# Side-chain replacements in a minibinder against a response regulator

The target is a response regulator from Alphaproteobacteria.

Target sequence: MTRKILVVEDEIFVAAEIEHVIEEMGFTPIGIAPDAQTALALASHADVALVDLNLQDGPTGITIGQILAQTHGVTVLFMTANPSQLGDGVPGTVGVLPKPVTDRELRAAVAYAVARRDAAEATPPHRLKLFNWAGAATSAS

Starting binder sequence: QNKRYSVEILGEPPIDKINPSYLVIKMNVTDEDGNTTPVPRASLSVRRSKVTGEPEFVFEDLETGDKYVVKKEDVVFVPQ

All structures and effects described here are computed predictions, not measurements.

## Step 1. Position 45

Replacing S with F at binder position 45 is predicted to benefit binding relative to the starting design. S45 has no stable target contact, whereas F45 grazes target A16, and binder L23 gains contact with target P34. The benefit may therefore be partly indirect. This variant becomes the baseline.

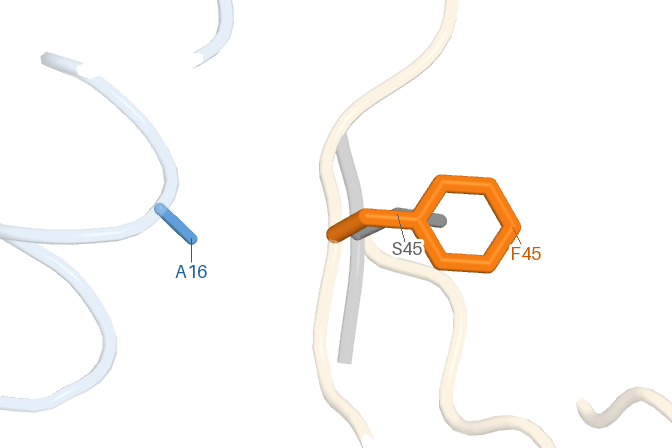
S to F at position 45 near target A16, with the old side chain gray, the new one orange and the target blue. Only one of the repeated predictions is pictured each time, with dashes for its possible hydrogen bonds; some don't hold up in repeat predictions, and the text doesn't count them.

## Step 2. Position 15

For I to Q at position 15, the predicted binding outlook is strongly negative. Binder I15 lies in a loop against target P34 and T38, and the variant has no reliable placement on the target. This baseline may depend on that nonpolar contact, and it stays unchanged.

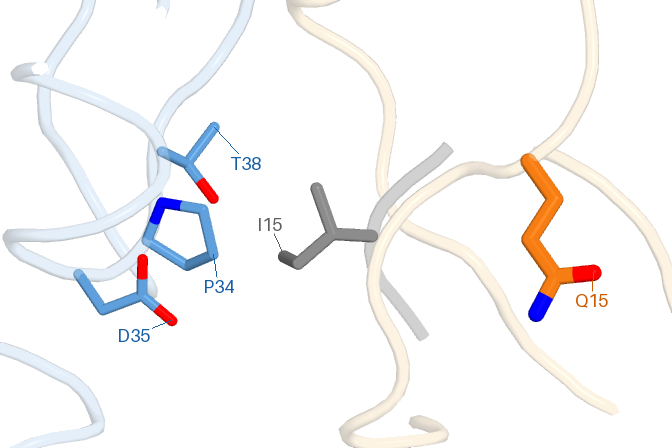
I to Q at position 15, overlaid on the earlier pose, with target P34, D35 and T38.

## Step 3. Position 23

With L to E at position 23, predicted affinity falls sharply. Binder L23 nestles among target I12, I32 and P34, while the variant cannot be positioned with confidence. Burying a carboxylate in this hydrophobic patch is probably costly. L23 is retained.

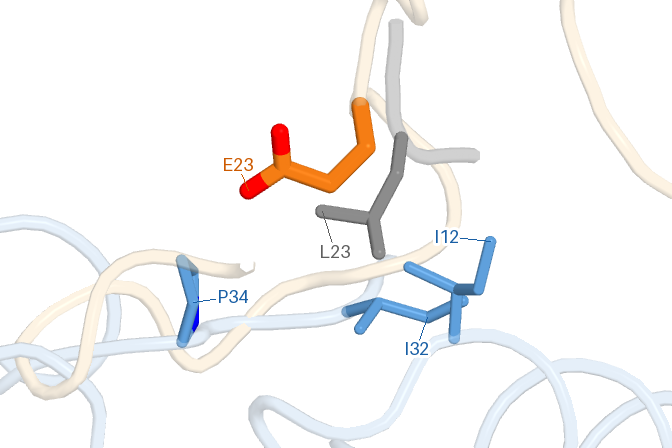
L to E at position 23, overlaid on the earlier pose, with target I12, I32 and P34.

## Step 4. Positions 22 and 75

The variant with Y to K at position 22 and V to W at position 75 is a much worse predicted binder than the baseline. Binder Y22 skims target I32, and binder V75 rests on target F13. The variant yields no dependable complex. Tryptophan may crowd F13, but the two effects are not separated. Neither replacement is kept.

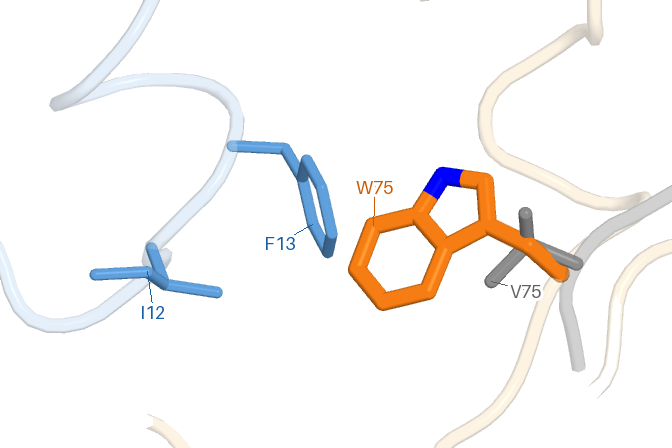
V to W at position 75, with target I12 and F13.

## Step 5. Positions 17 and 57

Together, K to M at position 17 and F to L at position 57 are predicted to be highly detrimental to binding. Binder K17 only brushes target Q37, whereas binder F57 lies against target F13 and E17. The variant's placement is uncertain, plausibly through loss of the aromatic ring. The baseline stands.

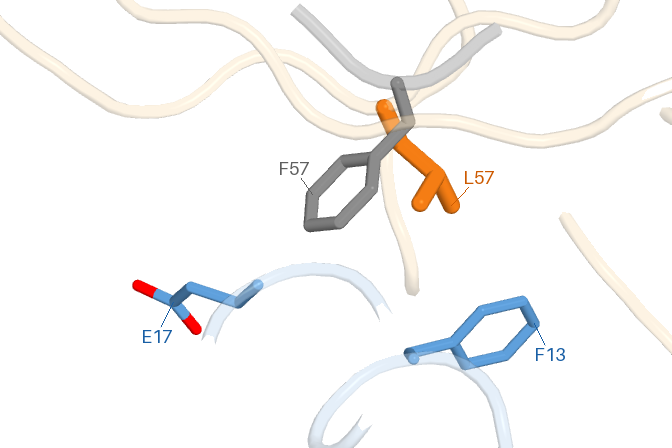
F to L at position 57, with target F13 and E17.

## Step 6. Positions 14 and 25

For P to R at position 14 with I to F at position 25, the predicted binding outlook is strongly positive. Binder position 14 holds no stable target contact before or after. On strand 2, I25 hardly reaches target I12, while the larger F25 packs against it. This suggests better hydrophobic filling, although R14 may also contribute. Both replacements enter the baseline.

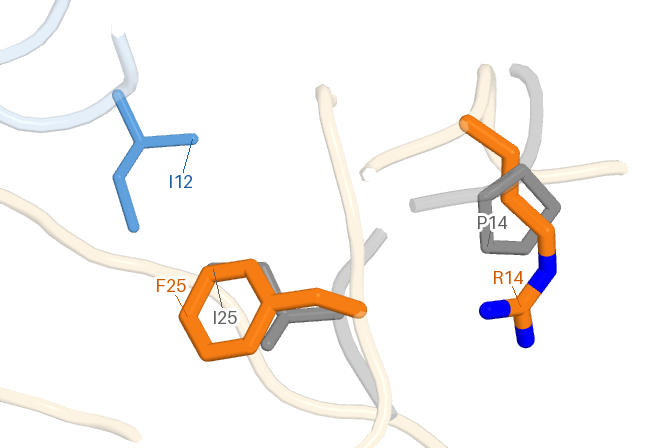
I to F at position 25 and P to R at position 14, with target I12.

## Step 7. Positions 57 and 75

With F to K at position 57 and V to M at position 75, modelled affinity drops steeply. Both original residues contact target F13, and F57 also meets target E17. No credible bound arrangement emerges, so any attraction between lysine and E17 seems insufficient to offset the altered packing. Both replacements are discarded.

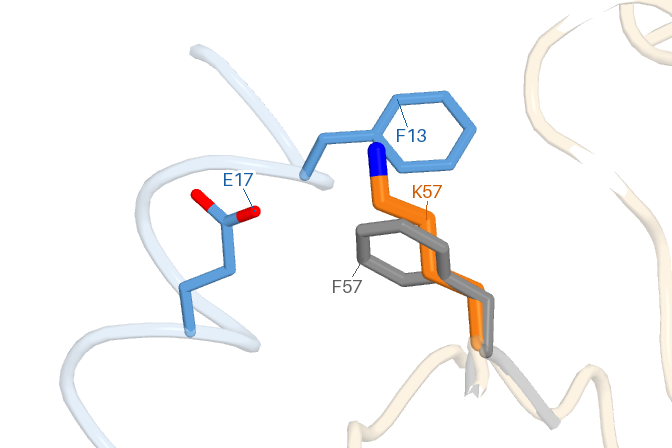
F to K at position 57, overlaid on the earlier pose, with target F13 and E17.

## Step 8. Positions 15 and 23

The variant with I to L at position 15 and L to M at position 23 is a worse predicted binder than the baseline. Binder L15 keeps target T38 but loses P34, and binder M23 keeps target I32 and P34 but loses I12. Both remain hydrophobic, suggesting that side-chain shape also matters. Neither is adopted.

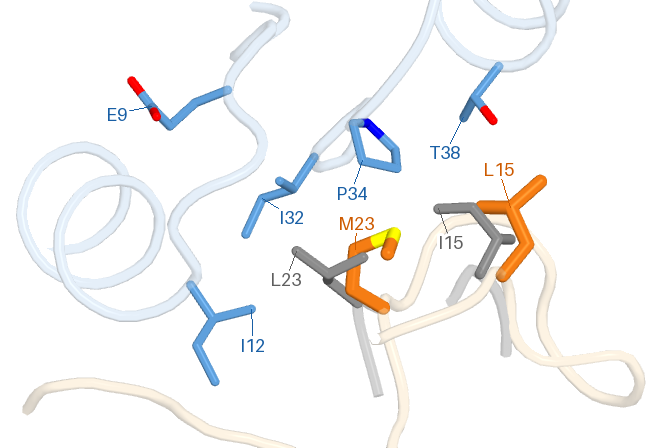
L to M at position 23 and I to L at position 15, with target I12, I32, P34 and T38.

## Step 9. Positions 15 and 57

Combining I to Q at position 15 with F to Y at position 57 is expected to benefit binding. Binder Q15 gives up target P34 but hydrogen bonds to T38. Binder Y57 preserves the ring's packing on target F13 and E17 and adds a hydrogen bond to E17, which also gains a salt bridge with binder K72.

Q15 alone fares very poorly in step 2, so Y57 or the replacements from step 6 may compensate for it or stabilize a pose that suits it. Both Q15 and Y57 join the baseline.

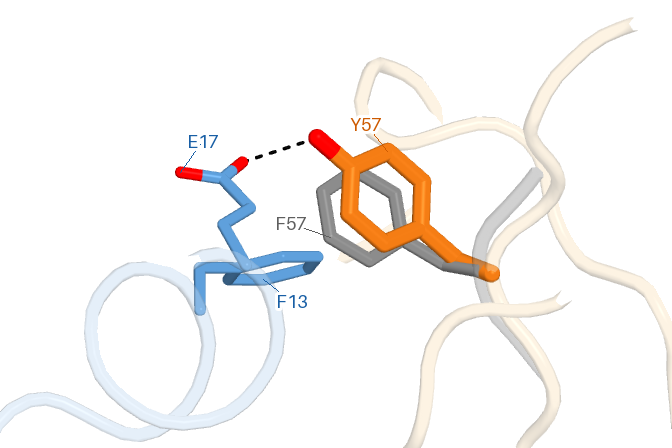
F to Y at position 57, with target F13 and E17.

## Step 10. Position 9

For I to L at position 9, the computed binding outlook is negative. On binder strand 1, I9 packs against target I12, which L9 only grazes. Binder P13 loses its contact with I12 and its backbone hydrogen bond to target Q56, and binder Q15 loses its bond to target T38. Binder E12 gains packing on Q56. The changed branching apparently shifts the adjoining loop. I9 stays.

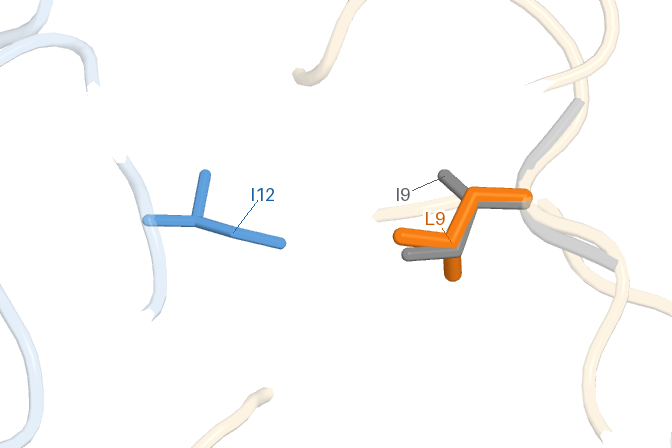
I to L at position 9, with the old binder overlaid on the new pose beside target I12.

## Step 11. Position 12

With E to L at position 12, predicted affinity hardly moves. Either residue in this binder loop makes only marginal contact with target Q56, which may explain why removing the charge matters little. The baseline keeps E12.

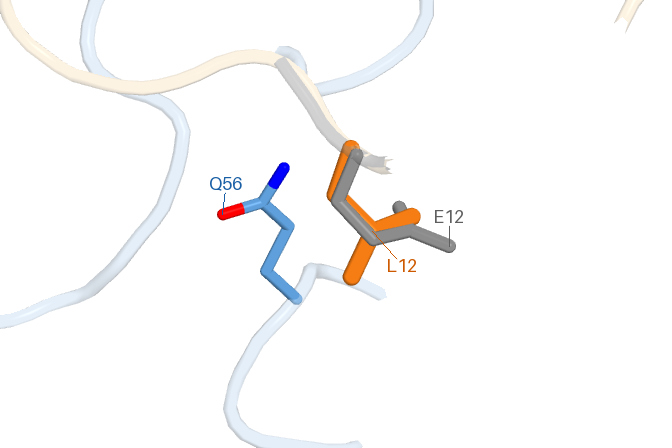
E to L at position 12, with target Q56.

## Step 12. Position 59

The variant with F to M at position 59 is predicted to bind about as well as the baseline. Binder F59 sits against target F13, while M59 touches it lightly. The other binder residues around F13 may make this ring dispensable. F59 remains in place.

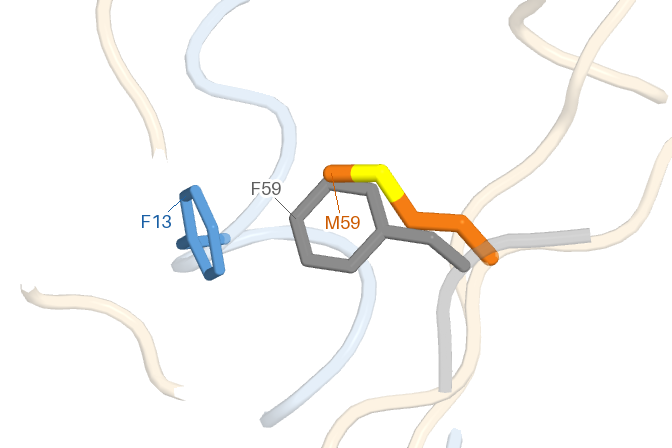
F to M at position 59, with target F13.

## Step 13. Positions 21 and 46

Pairing S to N at position 21 with V to E at position 46 is predicted to harm binding severely. Binder S21 shares a backbone hydrogen bond with target I32. Binder V46 lies against target A16, E17 and H20, with a backbone hydrogen bond to H20. The variant has no trustworthy placement. Glutamate beside E17 may be repulsive, though N21 could also contribute. Neither is kept.

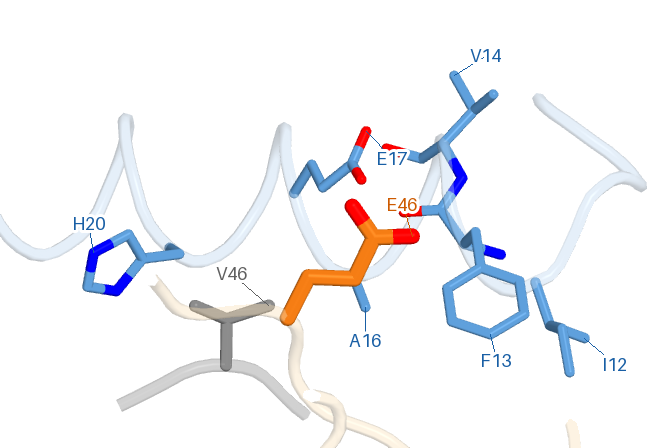
V to E at position 46, overlaid on the earlier pose, with target A16, E17, H20 and their neighbors.

## Step 14. Positions 15 and 47

For Q to F at position 15 with R to M at position 47, the predicted binding outlook is strongly negative. Binder F15 contacts target P34 and T38 but lacks the glutamine's hydrogen bond. Binder position 47 loses its charge and still just brushes target H20. These contacts do not readily explain so large a decline. The baseline is unchanged.

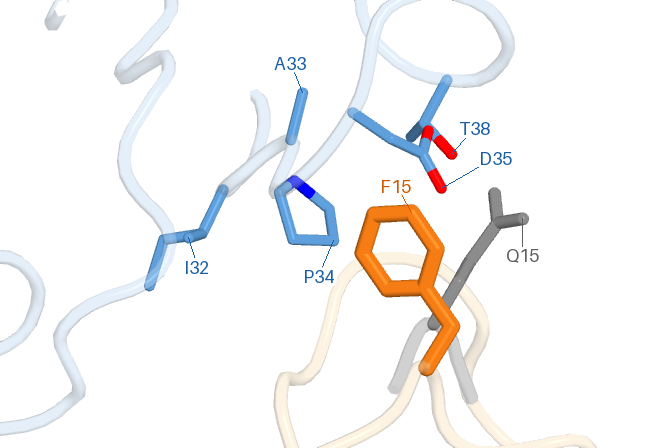
Q to F at position 15, with target P34, T38 and nearby residues.

## Step 15. Positions 43 and 44

With S to R at position 43 and L to V at position 44, computed affinity stays about level. Neither residue at binder position 43 engages the target consistently. On strand 4, L44 spans target I12, F13 and A16, while the shorter V44 reaches only I12. The contacts do not show why this loss is tolerated. The pair is not carried forward.

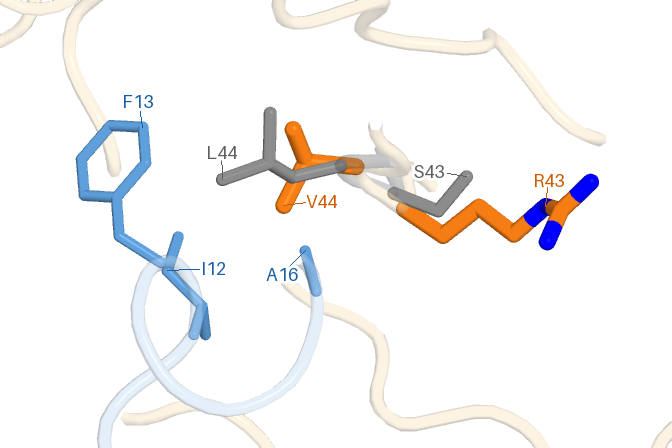
L to V at position 44 and S to R at position 43, with target I12, F13 and A16.

## Step 16. Positions 14 and 44

The variant with R to K at position 14 and L to V at position 44 is a worse predicted binder than the baseline. Binder V44 again loses target F13 and A16. Binder R14 grazes target Q56 in this baseline, whereas K14 does not, and binder E12 gains packing there. Given step 15, either K14 carries a cost or R43 offsets a cost of V44. Neither replacement is adopted.

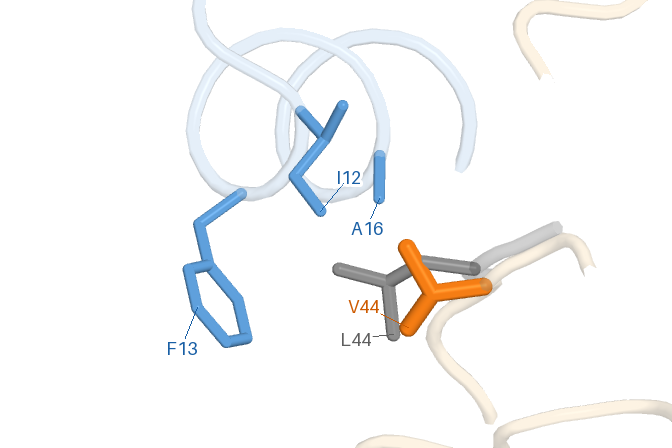
L to V at position 44, with target I12, F13 and A16.

## Final design and target preferences

The best design is the step 9 variant, which has a confidently modelled interface and is predicted to bind far better than the start. It carries R14, Q15, F25, F45 and Y57.

Final binder sequence: QNKRYSVEILGEPRQDKINPSYLVFKMNVTDEDGNTTPVPRASLFVRRSKVTGEPEYVFEDLETGDKYVVKKEDVVFVPQ

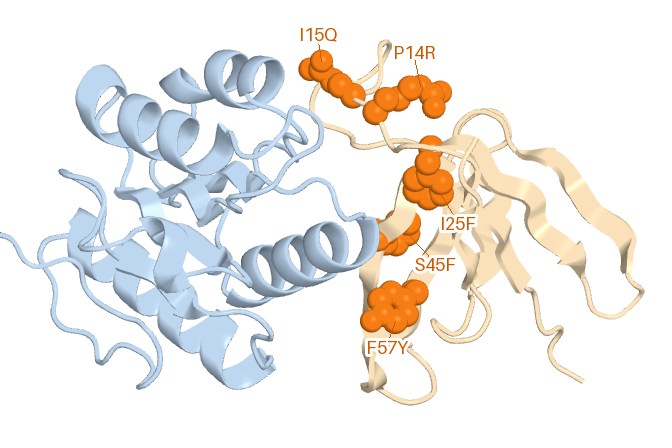
The final complex, with the target pale blue, the binder pale orange and side chains that differ from the start as orange spheres.

The predictions favor close hydrophobic coverage of target I12 and F13. Binder I9, P13, L23 and F25 meet I12, binder Y57, F59 and V75 meet F13, and binder L44 and F77 span both. Shape appears important: isoleucine is preferred to leucine at position 9, and leucine at position 23 also reaches target I32 and P34. Position 59 tolerates methionine, and peripheral position 12 tolerates leucine.

Around this core, the favored design pairs binder Y57 and K72 with target E17, binder Q15 with target T38, and binder R48 with target E24. Binder P13, S21 and V46 supply backbone hydrogen bonds. Glutamine at position 15 is acceptable only in some sequence contexts.

The predictions disfavor an acidic residue at binder position 23. On the weaker evidence of paired replacements, they also argue against an acid at position 46, a nonaromatic residue at 57 and larger side chains at 75.